User: The target is the bacterial addiction module toxin RelE: MNLKIVVRKQAEADIAAAAIWYDQQNPGLGTEYLRAVDVCIASIARNPAMYATVYRTVKRALLRRFPYGIFYIITNENIVIIACLHGKQNPNRIKSRS

The starting antibody Fv, with heavy (HC) and light (LC) chains each numbered sequentially, is: VH: QVQLQQSGAELVKPGASVKLSCTPSGFSIIALYMQWVKQRPEQGLEWIGRIDADEGETKYDPKFQGKATITADTSSNTAYLQLSSLTSEDTAVYYCASLFKNPFGASGPFYWGQGTTVTVSS VL: DIEMTQSPSSLGVSVGEKVTMSCKSSQNLFSSDVKKNLLAWYQQKPGQSPKLLIYWASTRYSGVPDRFTGTGSGTDFTLTISSVKAEDLAVYYCQQHYSDLVTFGAGTKLELK

The two are predicted to dock like this:
Amino acid sequence: MNLKIVVRKQAEADIAAAAIWYDQQNPGLGTEYLRAVDVCIASIARNPAMYATVYRTVKRALLRRFPYGIFYIITNENIVIIACLHGKQNPNRIKSRS
Amino acid sequence: QVQLQQSGAELVKPGASVKLSCTPSGFSIIALYMQWVKQRPEQGLEWIGRIDADEGETKYDPKFQGKATITADTSSNTAYLQLSSLTSEDTAVYYCASLFKNPFGASGPFYWGQGTTVTVSS
Amino acid sequence: DIEMTQSPSSLGVSVGEKVTMSCKSSQNLFSSDVKKNLLAWYQQKPGQSPKLLIYWASTRYSGVPDRFTGTGSGTDFTLTISSVKAEDLAVYYCQQHYSDLVTFGAGTKLELK
């Protein structure tokens, strides 16, 4: 099955904000964070059913090295990335986005 | 880098309301905390409040409760400041300011708009 | 509510002079999560919007000249200009970004003698 990856605007905003924040910590760390995101999305694309469901149909894949999770749903045509959130951020965002 | 474009100057009568706008470029408003700051002529900076446009959550300085309403429209990528029941004390430059969201709360403003002058005259 | 107290309110200087201004907060601004003091400095020239100089007490924003240095921790912070230029004549504001309720100092005006 060869589902397309679709990244929602809210997830794009999550990813961009975190990358900027990591660069503020240490120049270049934002780039490392973005690479971890790319690797995680690629892993989801290869086996979208592999990761645990955390709320209704929403699944979560954890990033390597960074304490973030990528949240997604699977539709007939797409894998939809709906969030990329830090473990300390309010999980209720998933409910409003799903 | 975020550039913030604010709406033009306003000349208004006492008792009226005014609605100011601020549009970031380069990033979605969803990635930002959008904030408003008041500066009266030859006076300091007063933080009004902020909005998380994604969740709709707002926070205000108590001084501006009932005076200011901050909203956002994600489809137009624009934040708004509405000021009600205007008096001469509301004559000021109003700045929008933004910062990127982060997991540890709202850091201070990093990017400022050019300001919008509101003049309340009888 | 975190009160921010700046001193002096104004400061007369000559070009080339070293100047120091103070910002004190009513609460400790150190965040253990970020491992930084959440204090920023802004420069505002007449007729212009404020511009970020320093964030996290001591980190210069991109493009800010080396002559601007932020120091301090906890509740006591200092902005130093090592050799004042005419273009540095402005009002300088400190601002805490530790609390969800943001507050500014009253400002220090830097003007020519």

All structures and effects discussed here are predicted, and none comes from a measurement.

What does HC K101→R do?

Advisor: HC K101, in CDR-H3, sits near target R93, which shares its positive charge. The variant comes out ahead of the starting design in the prediction and becomes the running best. The arginine forms a salt bridge with target D14, though it lies near target R93 and R97. HC D54 also gains a salt bridge to target R93, while coming close to the like charge of target D14. Arginine's reach and broad charged tip probably let it pair with an acid in otherwise basic surroundings.

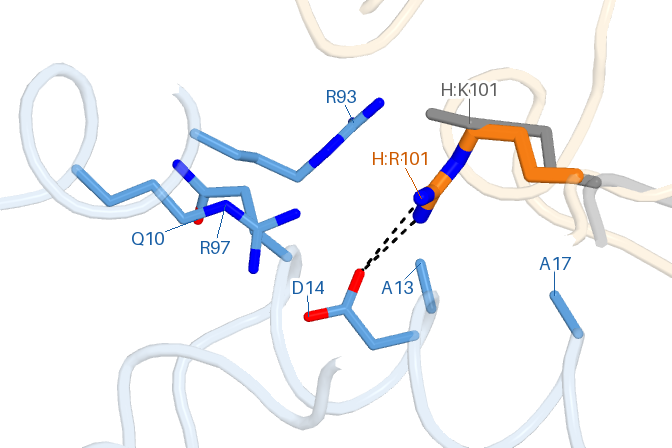
HC K101→R, with the old side chain in gray, the new one in orange, and target residues including D14, R93 and R97 in blue. Each close-up shows one of several predicted models, with close polar atoms joined by dashes; the text counts only contacts that most of the models share.

User: What about HC E55→L?

Advisor: This CDR-H2 glutamate rests against target R93 and forms a salt bridge with it. Leucine comes out ahead in the prediction, so it joins HC R101 in the running best. It gives up the salt bridge but lies against target N90, N92 and R93, and HC R101 now presses on target R93 too. A close nonpolar fit seems to be worth more here than another charge pair.

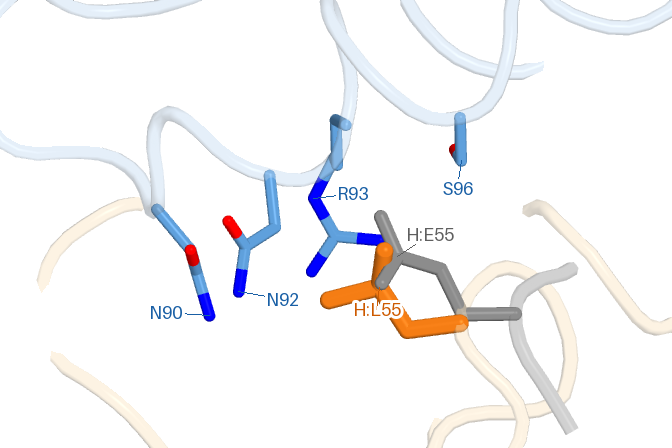
HC E55→L beside target N90, N92, R93 and S96.

User: How does HC R101→P fare?

Advisor: The CDR-H3 arginine pairs with target D14 and leans on target R93. The prediction puts proline far behind the running best, and arginine stays. Proline meets only target A17, while contacts from HC L55 to target N92 and from HC P109 to target Q24 disappear. Losing the salt bridge is a likely cause, and proline may also constrain the loop.

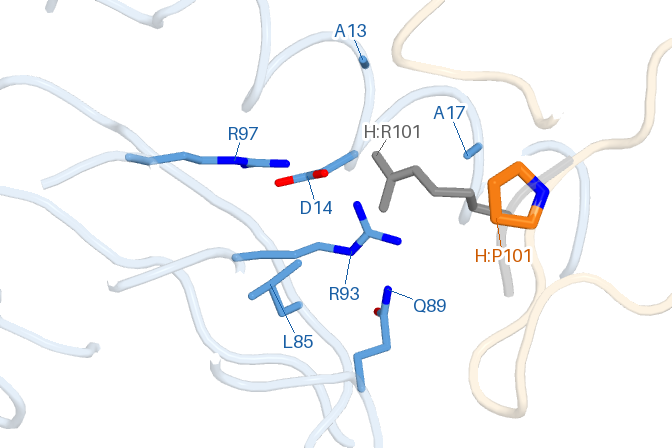
HC R101→P among target residues including D14, A17 and R93.

User: And HC S107→T, in the same loop?

Advisor: HC S107 only grazes target W21. This variant comes out level with the running best and is not kept. Threonine makes no lasting contact with the target, so its extra methyl group apparently has nothing to fill.

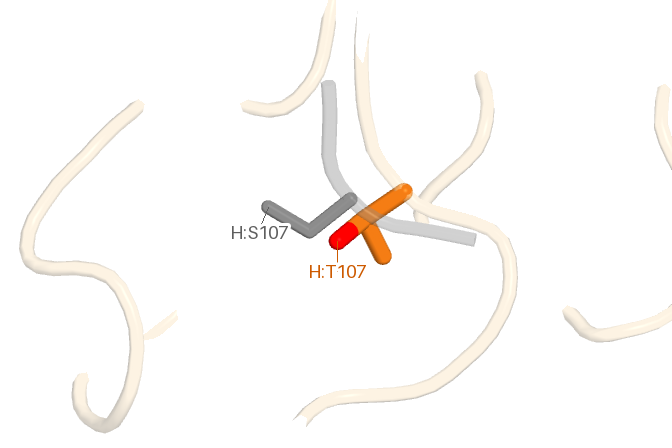
HC S107→T, with no target residue near enough to draw.

User: What happens with HC E57→D?

Advisor: HC E57, in CDR-H2, brushes target N90 and N92. The prediction hardly separates the variant from the running best, so glutamate remains. Aspartate keeps the charge and just reaches target N90. Shortening such a peripheral side chain probably changes little that matters.

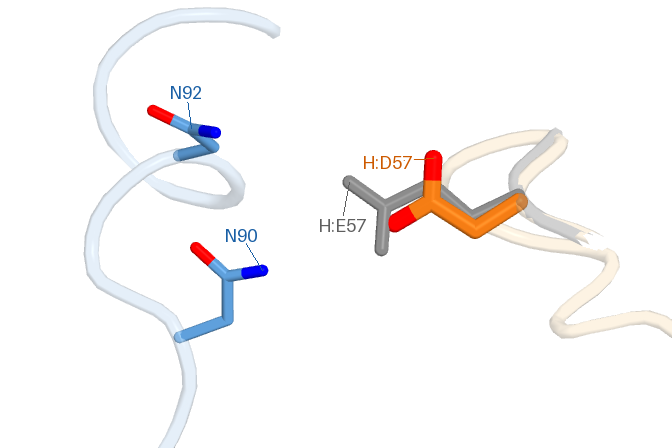
HC E57→D near target N90 and N92.

User: On the light chain, what does LC Y55→T do?

Advisor: This framework tyrosine makes glancing contact with target Q24. Threonine comes out about even, and the running best stands. The smaller side chain has no stable contact with the target, which suggests that the aromatic ring contributes little to the interface.

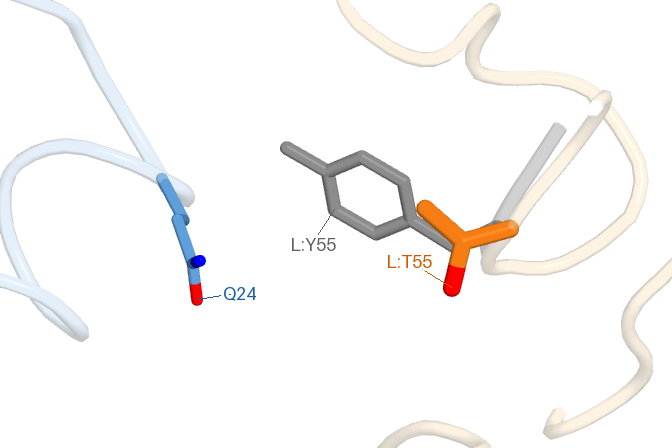
LC Y55→T next to target Q24.

User: How about HC D52→E?

Advisor: HC D52, in CDR-H2, forms a salt bridge with target R93. The two designs come out level in the prediction, and aspartate is retained. Glutamate makes the same bridge, although HC L55 loses its contact with target N90 and N92. An acid of either length appears able to serve this arginine.

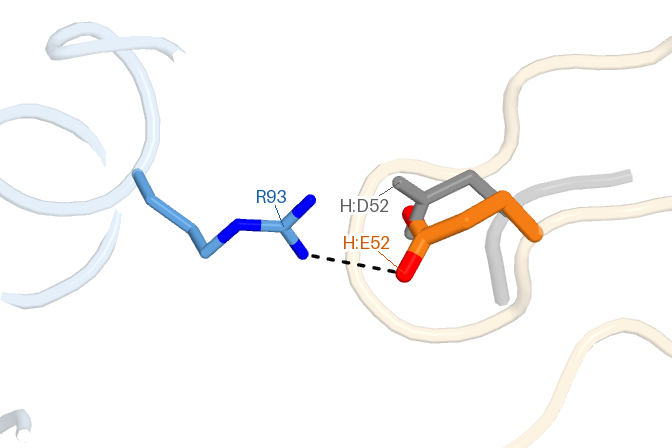
HC D52→E with target R93.

User: What comes of HC R101→V?

Advisor: In the running best, HC R101 bridges to target D14 and lies along target R93, with target R97 nearby. Valine lands far behind in the prediction and is dropped. It only skims target A17, Q89 and R93. Since valine lacks proline's backbone restriction yet also fares badly, the shared problem is probably the loss of arginine's length and charge.

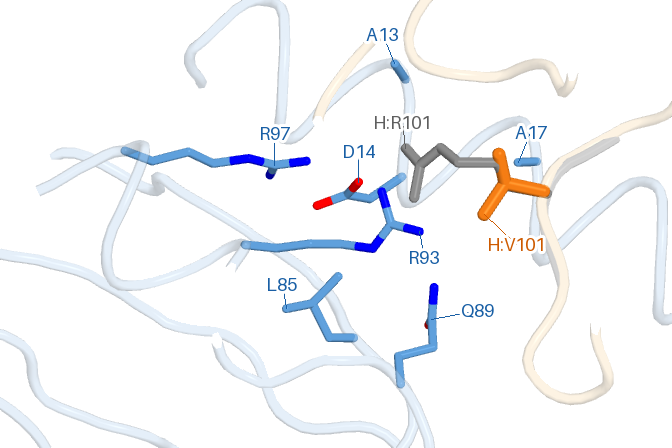
HC R101→V amid target residues including D14, A17, Q89 and R93.

User: And HC L55→Y?

Advisor: The CDR-H2 leucine nestles against target N90, N92 and R93. With tyrosine the design comes out behind in the prediction, so leucine stays. The ring still meets target N92 and R93 but not N90, and HC R101 no longer rests on target R93. A bulky, rigid ring may fit this spot less well than a compact aliphatic group.

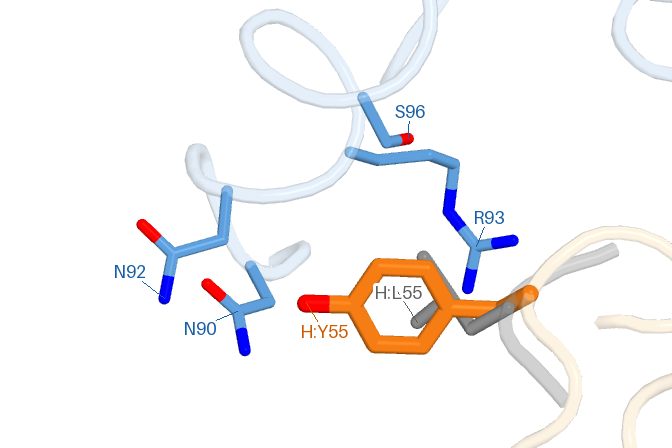
HC L55→Y alongside target N90, N92, R93 and S96.

User: What does HC E57→T do?

Advisor: The glutamate has only faint contact with target N90 and N92. The variant is neither ahead nor behind in the prediction and is not carried forward. Threonine has no persistent target contact. Taken with the aspartate variant, this suggests that neither charge nor length matters much at this CDR-H2 position.

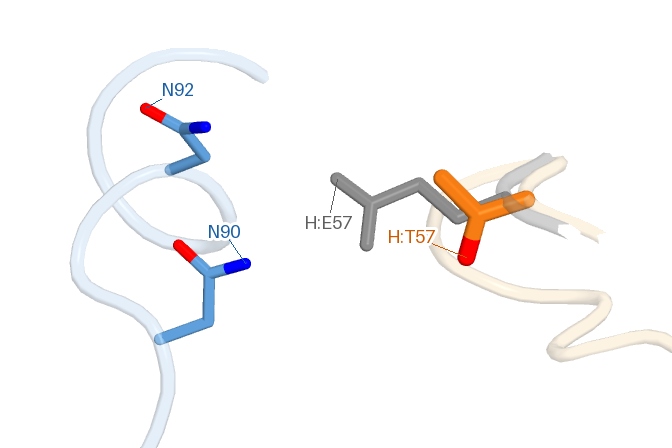
HC E57→T near target N90 and N92.

User: How does HC I30→L compare?

Advisor: HC I30, in CDR-H1, sits against Q10 and A13 on a target helix. The prediction places leucine ahead, and it enters the running best with HC L55 and HC R101. Its contacts are with target K9 and Q10. The two side chains are the same size, so the gain probably comes from shape: leucine branches farther from the backbone and may better meet the nonpolar stems of those polar residues.

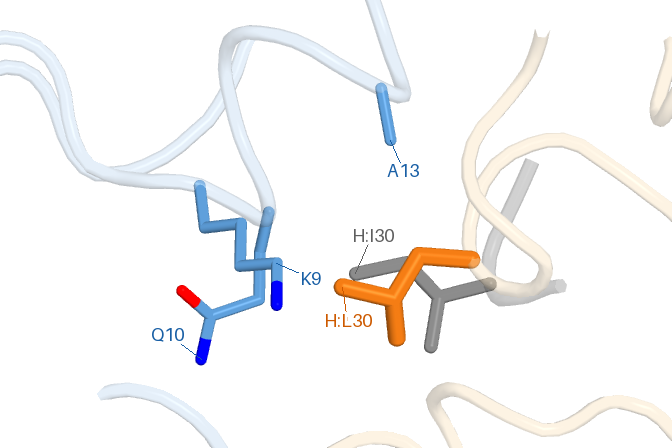
HC I30→L beside target K9, Q10 and A13.

User: What about LC F30→Y?

Advisor: LC F30, in CDR-L1, has no consistent contact with the target. The result is a predicted tie, which leaves the running best unchanged. Tyrosine does not engage the target either, so its added hydroxyl presumably finds no partner there.

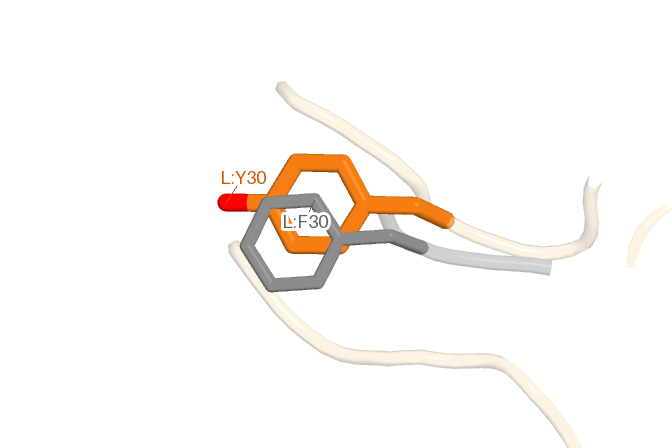
LC F30→Y, with no target residue within drawing range.

User: And LC Y61→H?

Advisor: This CDR-L2 tyrosine makes no sustained target contact. Histidine comes out level in the prediction and is not adopted. It also stays off the target. HC F27 picks up a contact with target A16, but the contacts do not explain that shift in the other chain.

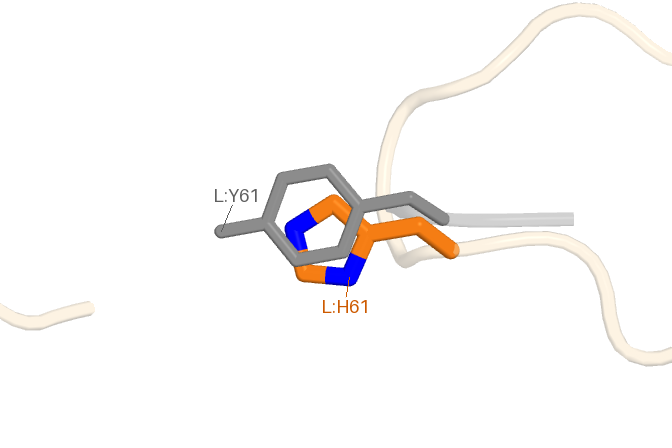
LC Y61→H, with no target residue close enough to show.

User: What happens with HC L30→A?

Advisor: The CDR-H1 leucine lies against target K9 and Q10. Alanine comes out far behind in the prediction, so leucine is kept. The methyl group scarcely reaches target A13. Elsewhere, HC D54 gains a hydrogen bond to target Q10, and HC P109 loses contact with target Q24. Alanine is probably too small to cover the helix surface as leucine or isoleucine does.

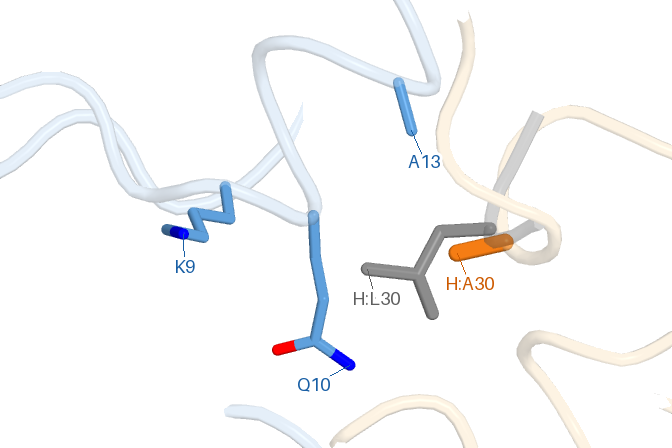
HC L30→A with target K9, Q10 and A13.

User: How does HC D54→Q fare?

Advisor: HC D54, in CDR-H2, forms salt bridges with target R93 and R97, while sitting near the like charge of target D14. In the prediction this mutation falls far behind the running best, and aspartate stays. Glutamine offers only a hydrogen bond to target R97. The salt bridges from HC D52 to target R93 and from HC R101 to target D14 vanish as well. The aspartate seems to organize a network of charges whose value outweighs the local repulsion.

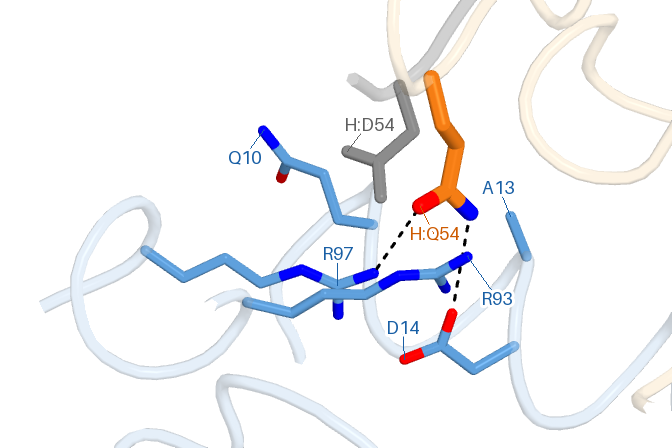
HC D54→Q among target residues including D14, R93 and R97.

User: What does HC R101→P do with HC L30 in place?

Advisor: Here the arginine pairs with target D14, close to target R93 and R97. Proline again comes out far behind in the prediction and is discarded. It has only marginal contact with target A17 and W21. HC F104 gains contact with target H86, and HC D54 is no longer near target D14, but these changes apparently cannot make up for the missing salt bridge.

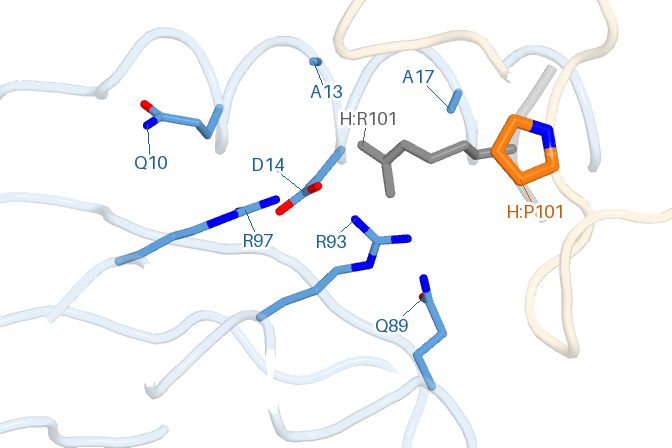
HC R101→P with target residues including D14, A17, R93 and R97.

User: Which design is best overall?

Advisor: The design carrying HC I30→L/E55→L/K101→R, with the light chain unchanged. It comes out far ahead of the start in the prediction, and its interface is modelled with confidence.

Its sequence is: VH: QVQLQQSGAELVKPGASVKLSCTPSGFSILALYMQWVKQRPEQGLEWIGRIDADLGETKYDPKFQGKATITADTSSNTAYLQLSSLTSEDTAVYYCASLFRNPFGASGPFYWGQGTTVTVSS VL: DIEMTQSPSSLGVSVGEKVTMSCKSSQNLFSSDVKKNLLAWYQQKPGQSPKLLIYWASTRYSGVPDRFTGTGSGTDFTLTISSVKAEDLAVYYCQQHYSDLVTFGAGTKLELK

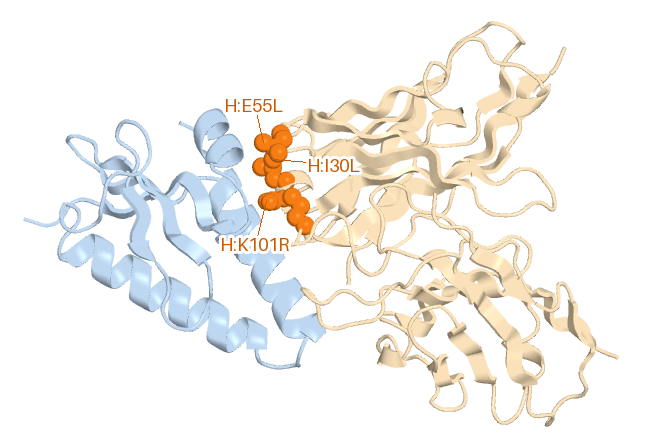
The whole final complex, with the target in pale blue, the binder in pale orange and the side chains that differ from the start as orange spheres.

User: So what does this target want from a binder?

Advisor: The predictions favor matching the charges of target D14, R93 and R97. That means arginine at HC 101 to reach the acid, aspartate at HC 54 for the arginines, and either aspartate or glutamate at HC 52. They also favor medium-sized aliphatic side chains: leucine at HC 30 against target K9 and Q10, and leucine at HC 55 against target R93.

Much of the remaining modelled interface rests on rings. HC F27 and HC F100 cover target I20; HC N102, P103 and F104 gather around target W21; and HC P109, HC Y111 and LC W56 meet target Q24. HC A31 touches target A13, and LC D33 pairs with target K88. No variant alters these positions, so their preferences remain unknown.

The mutations at HC 57, HC 107, LC 30, LC 55 and LC 61, all at or beyond the edge of the interface, make little difference. The predictions argue against proline or valine at HC 101, neutral glutamine at HC 54, a side chain as small as alanine at HC 30 and, less strongly, a bulky tyrosine at HC 55.